# Reading an antibody interface on TusB

A proline sits in a loop of the sulfurtransferase complex subunit TusB, its rigid, nonpolar ring set among polar neighbours. TusB is our target, and the binder is an antibody Fv. The structures and binding outcomes here all come from computation, with no experiment behind them.

Target sequence: MKEATLFLIQAPYLHIEKIWSDLTQMAQANDHIVVMSDAVLGINHMIIETYPNLYCLESDSALLSDDLKTRVKCIDYAQFAQLALQFKRCISLK

Starting design: VH: QVQLQESGPGLVKPSQTLSLTCSFSGFSLDDFLVDLGWIRQPSGKGLEWLAYIDYNDRKLYNPSLKSRLTISKDTSKNQVSLKITSVTAADTAVYFCARDEGQIILYWGQGTLVTVSS VL: DIQMTQSTSSLSASVGDRVTITCRASQRDNVLLAWYQQKPGKAVKLLIYYVSNLQSGVPSRFSGSGSGTDYTLTISSLQQEDFATYFCQQGLRGPYTFGQGTKLEIK

Here is the predicted structure of the unmutated complex.
């Protein structure tokens, strides 16, 4: 199991800025972040350069611009389950 | 134990195609999010990244060498291969297979020397 | 492409010395820097990832720091087994680029 933290973040459209502000106050570069729902719309180049281990569910991948799809790991539910099993600590932010 | 092992021809003549194979133990190409690549080091010189292939079979090549490089993987053999066409003496190097994780190179092979000579 | 420069190609030191090896990126915002150790006849070893995180199994005398364009690897008390060549590396997903290396030799 990894010593890094797995963050699970999701937000409705109106709370995108808040969810990313909350995450950036807690997460470190070696942490892993699964971004769900409208929180995906908050991913930008600064976020990608700060957090190299970003994931998006395939079901939400349409919210990513094409240039970001190569920098964010798009995963299905089976891959998400495998990812979650690798971490001792998981934090959900909504 | 994760181990990577390169296999190559040792000696290649100029203008020929150099073929390299990397075999793995301790993990499978079918495993979760496995990314693999190739790096080389000419004698007494620095490291030069060549290519990688990601878990979705997306490929990225060193732009200065892109026209001569082909990376591929064979899941059934648990192998990744690299080909370099039209080799010259400048391609003489130790070639390393590597496993990428989170934009770092976590596991390296021992390297295999390839000499390009008439 | 981001070029990585290690201005010192060779450095002489004695066991017990504090050693600092530097690496400079051609552009700022390179927070994903790694340091590697290479010894003849051995596999390359990851020491430090993401600027300052110590890889598992690496002695605590190794540390990394830096930001923007300037990064350092520090060995607080040099040991006999630390004489090697050290490389910095950066890249988001490739093309990864490496510094040219700094060879640490016995004085």
């Amino acid at each position: 199991m990894k010593e890094a933290t797995l963050f699970l973040i999701q937000a409705p459209y109106l709370h995108i800025e808040k969810i990313w502000s909350d995450l950036t106050q807690m997460a470190q570069a070696n942490d892993h972040i699964v971004v769900m729902s409208d929180a995906v719309l908050g991913i930008n180049h600064m976020i990608i350069e700060t957090y190299p281990n970003l994931y998006c569910l395939e079901s939400d991948s349409a919210l990513l611009s094409d240039d970001l799809k190569t920098r964010v790991k798009c995963i299905d539910y089976a891959q998400f389950a495998q990812l979650a099993l690798q971490f001792k600590r998981c934090i959900s932010l909504k | 134990q994760v181990q990577l092992q390169e296999s190559g021809p040792g000696l290649v003549k100029p203008s020929q195609t150099l073929s390299l194979t990397c075999s793995f133990s301790g993990f499978s190409l079918d495993d979760f999010l496995v990314d693999l690549g190739w790096i080389r080091q000419p004698s007494g010189k620095g490291l030069e990244w060549l290519a990688y292939i990601d878990y979705n079979d997306r490929k990225l090549y060193n732009p200065s060498l892109k026209s001569r490089l082909t990376i591929s993987k064979d899941t059934s053999k648990n192998q990744v291969s690299l080909k370099i066409t039209s080799v010259t003496a400048a391609d003489t190097a130790v070639y390393f297979c590597a496993r990428d994780e989170g934009q770092i190179i976590l596991y390296w092979g021992q390297g295999t020397l390839v000499t390009v000579s008439s | 492409d981001i070029q990585m420069t290690q201005s010192t190609s060779s450095l002489s030191a004695s066991v017990g010395d504090r050693v600092t090896i530097t690496c400079r990126a051609s552009q700022r915002d390179n927070v994903l820097l790694a340091w590697y150790q290479q010894k003849p006849g051995k596999a390359v070893k990851l020491l430090i990832y993401y600027v300052s995180n110590l890889q598992s199994g690496v002695p605590s005398r190794f540390s990394g720091s830096g930001s923007g364009t300037d990064y350092t690897l520090t060995i607080s008390s040099l040991q006999q087994e630390d004489f090697a060549t050290y490389f910095c590396q950066q890249g988001l997903r490739g093309p990864y680029t490496f510094g040219q290396g700094t060879k640490l030799e016995i004085k």

Binder residues carry H: or L: for the heavy or light chain and are numbered sequentially along each; target residues have no prefix. Each trial mutates the parent, the best design so far, and is compared with it.

## Around Q86 and the P52 loop

Problem: H:F32 rests against Q86. What does the smaller side chain of H:F32L do?

Solution: It ranks about the same, so the parent stays. Leucine makes no lasting contact, suggesting that the Q86 contact contributes little.

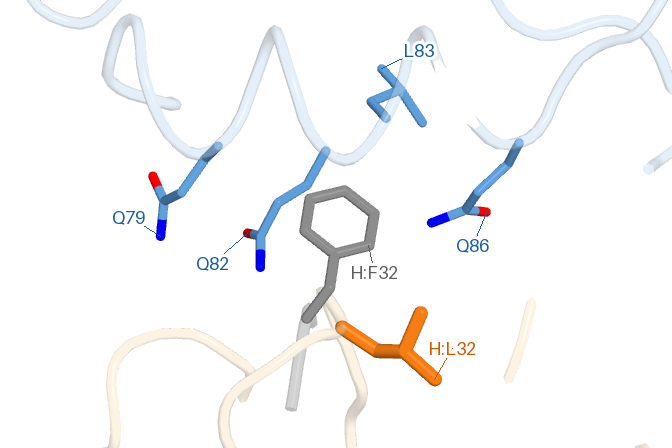
H:F32L near Q79, Q82, L83 and Q86, with the old side chain gray, the new one orange and target residues blue. The close-ups each come from a single predicted structure, whose polar contacts are dashed; the text goes by what most predictions agree on, which may be fewer bonds.

Problem: L:V31 touches E49, while L:Y50 lies against A29, N30 and P52 and hydrogen-bonds to N53. How does L:V31L + L:Y50K fare?

Solution: It ranks worse and has no reliable pose. Losing the tyrosine's ring and hydroxyl is a plausible cause, though neither mutation is isolated.

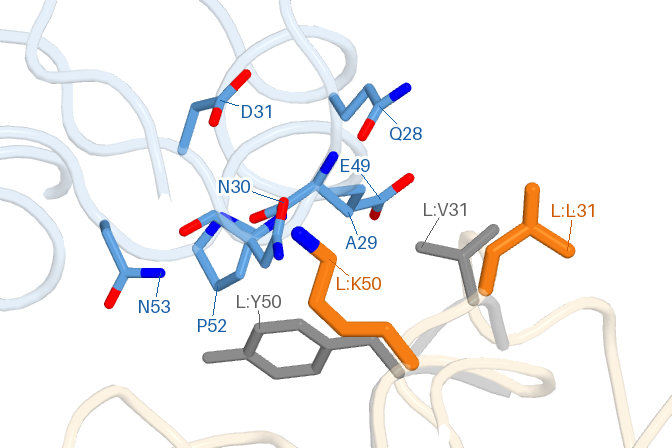
L:V31L + L:Y50K laid onto the parent's pose, near A29, N30, E49, P52 and N53.

Problem: In CDR-H3, H:G102 grazes P52 and N53, and H:Q103 grazes P52. What about H:G102R + H:Q103I?

Solution: The pair is predicted to weaken binding. Its placement is uncertain, but arginine may need more room than glycine leaves.

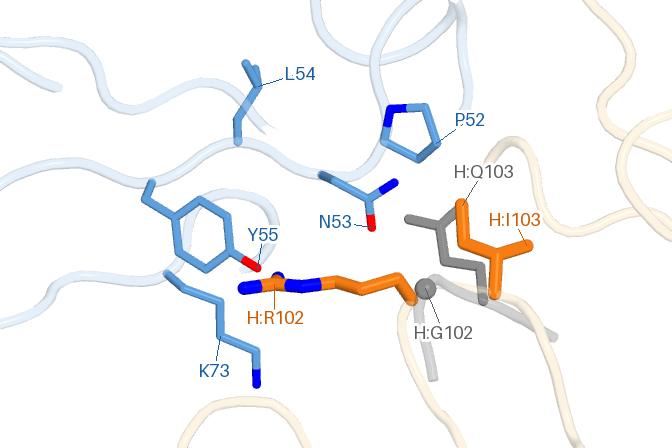
H:G102R + H:Q103I near P52, N53, Y55 and K73.

Problem: H:E101 forms a salt bridge with K2, and L:Y50 covers A29, N30 and P52. What follows from H:E101W + L:Y50I?

Solution: The variant ranks far worse and cannot be placed with confidence. Removing both a charge pair and an aromatic contact may be responsible.

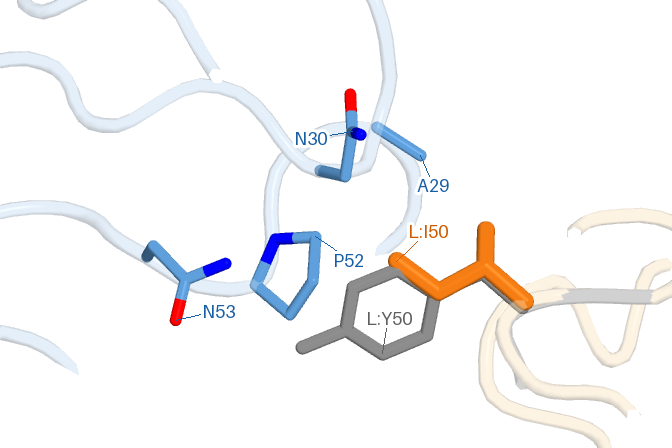
L:Y50I laid onto the parent's pose, near A29, N30, P52 and N53.

Problem: H:F32 meets Q86, and L:R93 hydrogen-bonds to the T70 backbone. How does H:F32H + L:R93W compare?

Solution: It is predicted to bind far more weakly, with no trustworthy pose. Since H:F32 tolerates leucine, suspicion leans toward the bulky tryptophan, though histidine could also contribute.

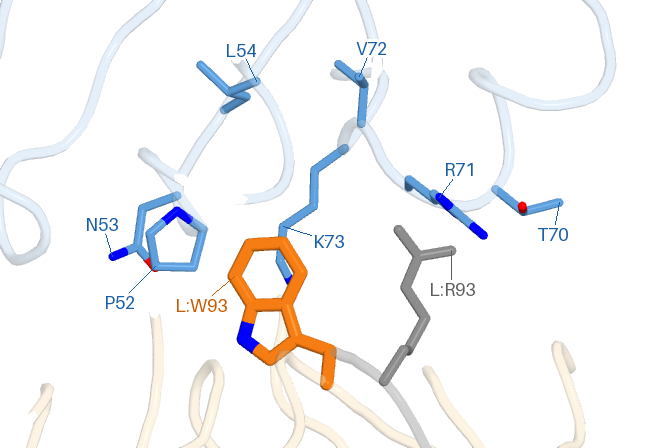
L:R93W laid onto the parent's pose, near P52, T70, R71 and K73.

Problem: L:L32 in CDR-L1 sits against P52. What happens when L:L32V shortens it?

Solution: The variant ranks better and becomes the parent. Valine still meets P52, while the salt bridge from H:E101 to K2 disappears. These contacts do not explain the gain.

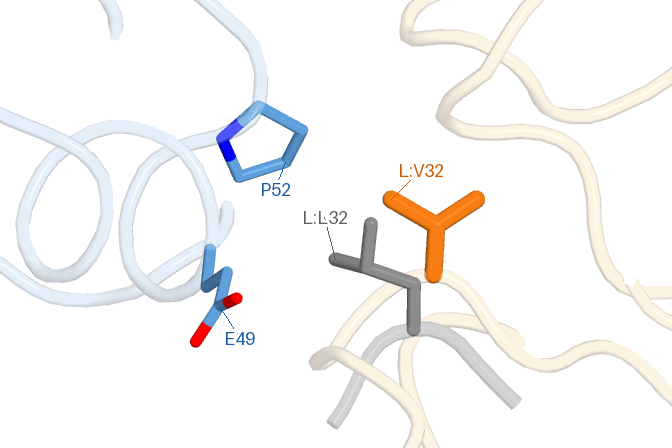
L:L32V beside E49 and P52.

## The strand at K73 and C74

Problem: H:Y55 lies along K73 and hydrogen-bonds to the C74 backbone, L:Y50 engages the P52 loop, and L:R93 now touches R71. What does H:Y55V + L:Y50G + L:R93I do?

Solution: It is predicted to weaken binding greatly. No dependable pose emerges, but stripping out two tyrosines probably costs both packing and hydrogen bonds.

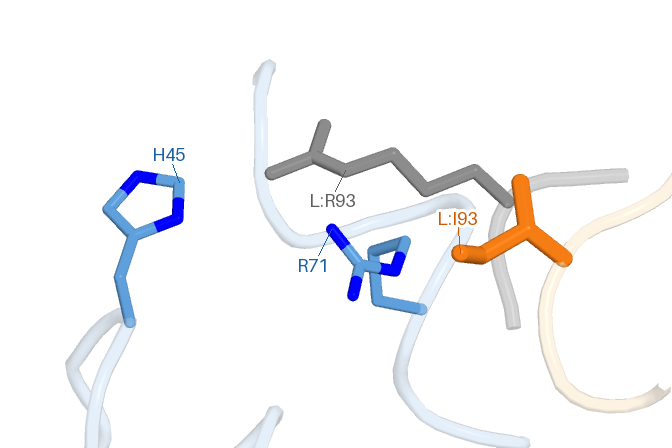
L:R93I laid onto the parent's pose, near H45 and R71.

Problem: H:D30 has no stable contact, H:Y55 holds K73 and C74, and framework residue L:Y49 touches M1. Where does H:D30L + H:Y55L + L:Y49R rank?

Solution: It ranks worse, despite new contacts elsewhere. H:L30 only brushes Q82, H:L55 only brushes Q79, and L:R49 lets go of M1. The lost hold on the strand may contribute.

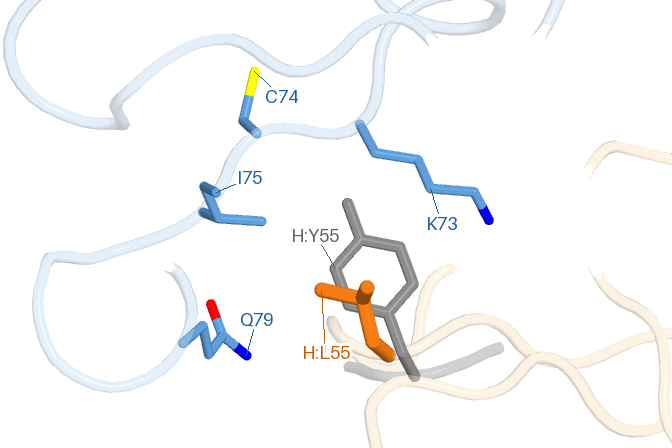
H:Y55L near K73, C74, I75 and Q79.

## CDR-L1 and the helix at E49

Problem: L:R28 has no regular partner, and L:V32 contacts P52. What comes of L:R28Y + L:V32M?

Solution: This pair ranks far worse. Tyrosine finds no partner and methionine keeps P52. H:Q103 loses a hydrogen bond to the P52 backbone while CDR-L3 gains polar contacts, leaving the large drop unexplained.

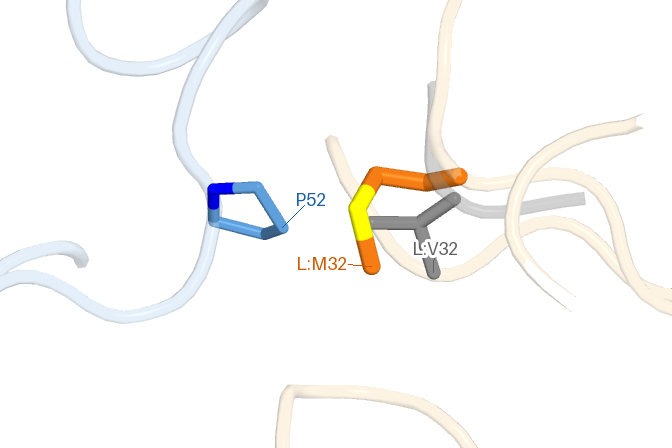
L:V32M beside P52.

Problem: L:D29 makes no lasting target contact. Does L:D29I matter?

Solution: It is predicted to strengthen binding and is carried forward. Isoleucine also lacks a partner, but L:N30 gains a hydrogen bond to T50, the L:L92 backbone gains one to R71, and H:E101 regains K2. H:Q103 loses its bond to P52. The effect seems indirect, perhaps through loop shape.

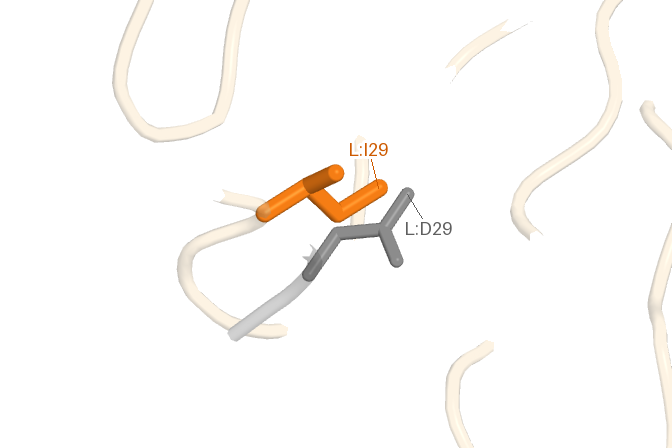
L:D29I, with no target residue close enough to draw.

Problem: H:Q103 now hydrogen-bonds to R71, L:V32 meets P52, and L:Y50 spans A29, N30, P52 and N53. What about H:Q103Y + L:V32F + L:Y50D?

Solution: The variant is predicted to bind more weakly. L:F32 reaches E49 and P52, but H:Y103 has no firm contact, L:D50 only skims its patch, and CDR-L1 loses contacts with T50. Aspartate is probably a poor substitute for a broad ring.

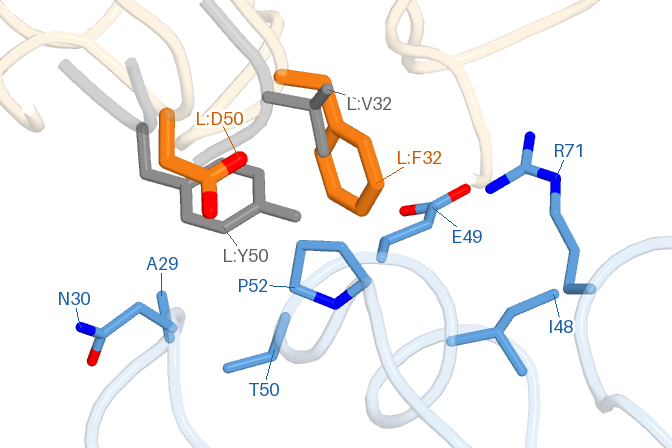
L:V32F + L:Y50D near A29, N30, E49 and P52.

## The heavy chain near K2 and Q86

Problem: H:E101 pairs with K2. What does the uncharged ring of H:E101Y do?

Solution: It ranks worse. Tyrosine lies against the target's M1 and H32, while L:R93 loses its salt bridge with E49 and approaches the positive R71. Poorer charge pairing likely outweighs the new packing.

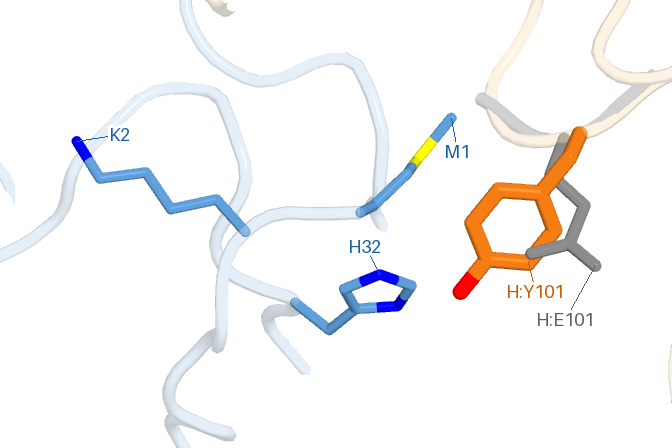
H:E101Y near target residues M1, K2 and H32.

Problem: H:I104 has no persistent contact with TusB. Does the more polar H:I104T register?

Solution: The ranking is essentially unchanged, and the parent stays. Threonine makes no steady contact either, which probably explains the tolerance.

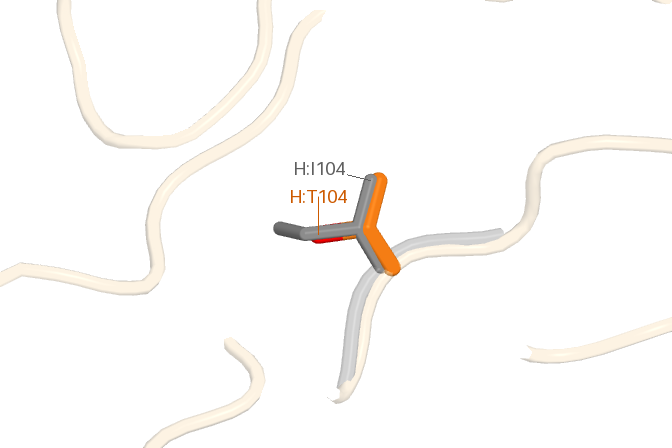
H:I104T, with no target residue near enough to show.

Problem: H:F32 now nestles against Q79, Q82 and L83. What does H:F32Y change?

Solution: It ranks about level and is not kept. Tyrosine merely grazes Q86, while H:L33 picks up Q79, possibly compensating.

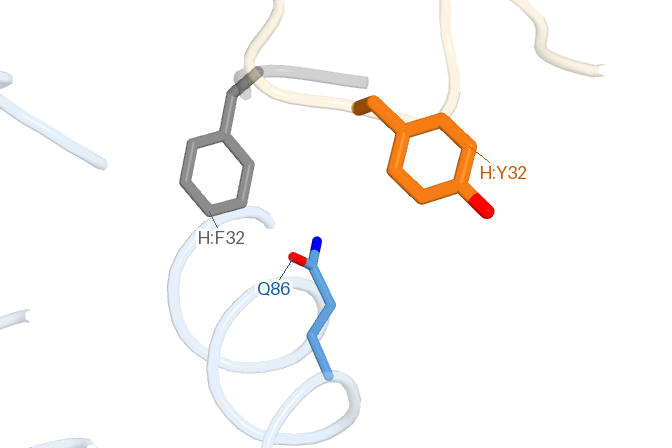
H:F32Y near Q86, with the parent laid onto the new pose.

## From H45 across to T70

Problem: L:V32 touches P52, L:R93 forms a salt bridge with E49, and L:G94 has no stable contact. How does L:V32L + L:R93Y + L:G94Y fare?

Solution: It is predicted to bind more tightly and becomes the parent. L:L32 keeps P52, L:Y93 lies against H45 and I48 and hydrogen-bonds to H45, and L:Y94 covers T70. L:R28 takes over the E49 salt bridge. The added aromatic surface may help, though no mutation can take sole credit.

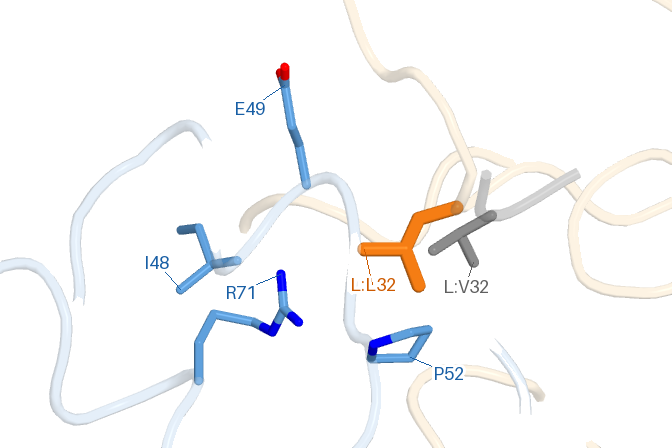
L:V32L near I48, E49, P52 and R71.

Problem: H:R58 in CDR-H2 hydrogen-bonds to the K69 backbone. What happens with H:R58L?

Solution: It ranks far worse. Leucine touches T70, but its side chain cannot donate a hydrogen bond. L:R28 also loses its salt bridge with E49 and L:V31 its backbone bond there, suggesting that the disturbance spreads.

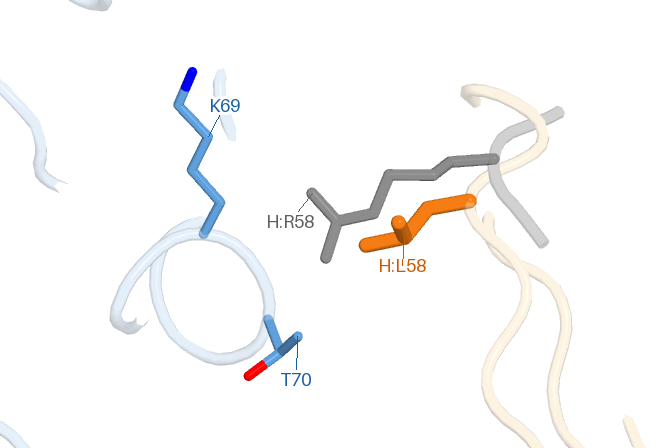
H:R58L beside K69 and T70.

Problem: H:D54 has no regular partner, while L:N30 touches E49 and hydrogen-bonds to T50. What results from H:D54R + L:N30G?

Solution: The pair is predicted to strengthen binding and is kept. H:R54 hydrogen-bonds to the T70 backbone, L:G30 just brushes E49, the H:L33 backbone bonds to K73, and L:L32 reaches E49. These gains may outweigh the lost links from H:D35 to K73, H:R58 to K69 and H:E101 to K2. Neither mutation is tested alone.

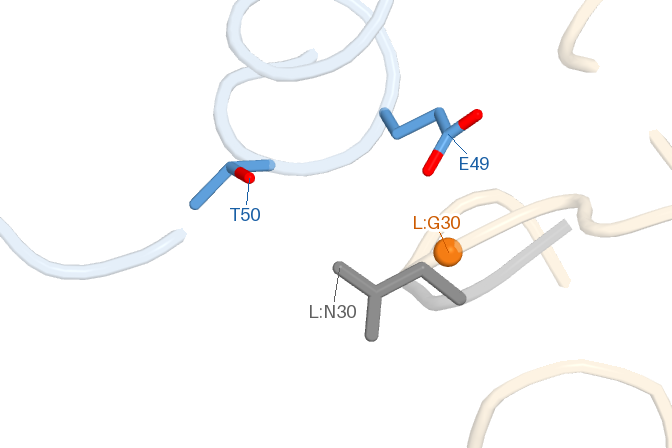
L:N30G beside E49 and T50.

## What TusB asks of a binder

That last variant is the best overall and ranks far better than the start. It carries H:D54R + L:D29I + L:N30G + L:R93Y + L:G94Y, with L:L32 back as it began.

Final design: VH: QVQLQESGPGLVKPSQTLSLTCSFSGFSLDDFLVDLGWIRQPSGKGLEWLAYIRYNDRKLYNPSLKSRLTISKDTSKNQVSLKITSVTAADTAVYFCARDEGQIILYWGQGTLVTVSS VL: DIQMTQSTSSLSASVGDRVTITCRASQRIGVLLAWYQQKPGKAVKLLIYYVSNLQSGVPSRFSGSGSGTDYTLTISSLQQEDFATYFCQQGLYYPYTFGQGTKLEIK

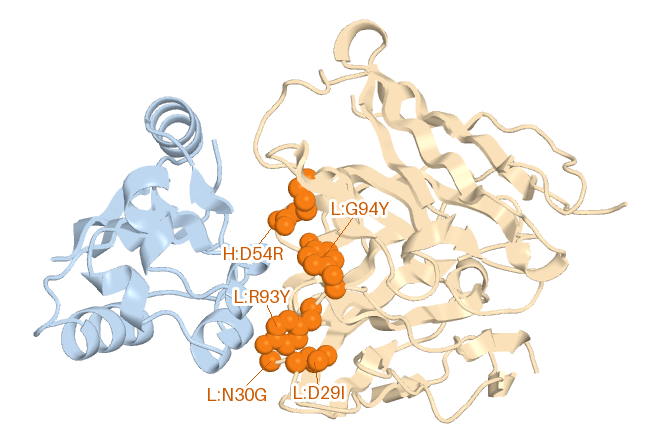
The final complex, with the target pale blue, the binder pale orange and side chains that differ from the start as orange spheres.

The predictions favor tyrosines that both pack and hydrogen-bond: L:Y50 at P52 and N53, H:Y55 at K73 and C74, and L:Y93 at H45 and I48. The evidence for each comes from combined mutations. L:Y94 adds a ring against T70.

Around them, the favored design uses modest nonpolar side chains, with L:V31 and L:L32 on P52, L:L92 on I48 and E49, and H:L33 along the strand. Arginines supply polar links, H:R54 to the T70 backbone and L:R28 to E49. Isoleucine is preferred to aspartate at L:29, even without a direct contact.

The predictions discourage replacing L:Y50 or H:Y55, and variants with methionine or phenylalanine at L:32 also rank worse. Trading polar links for packing, as H:R58L and H:E101Y do, is disfavored in the parents tested, although the final design does without both links. H:F32 and H:I104 tolerate the single substitutions tried, with no predicted gain.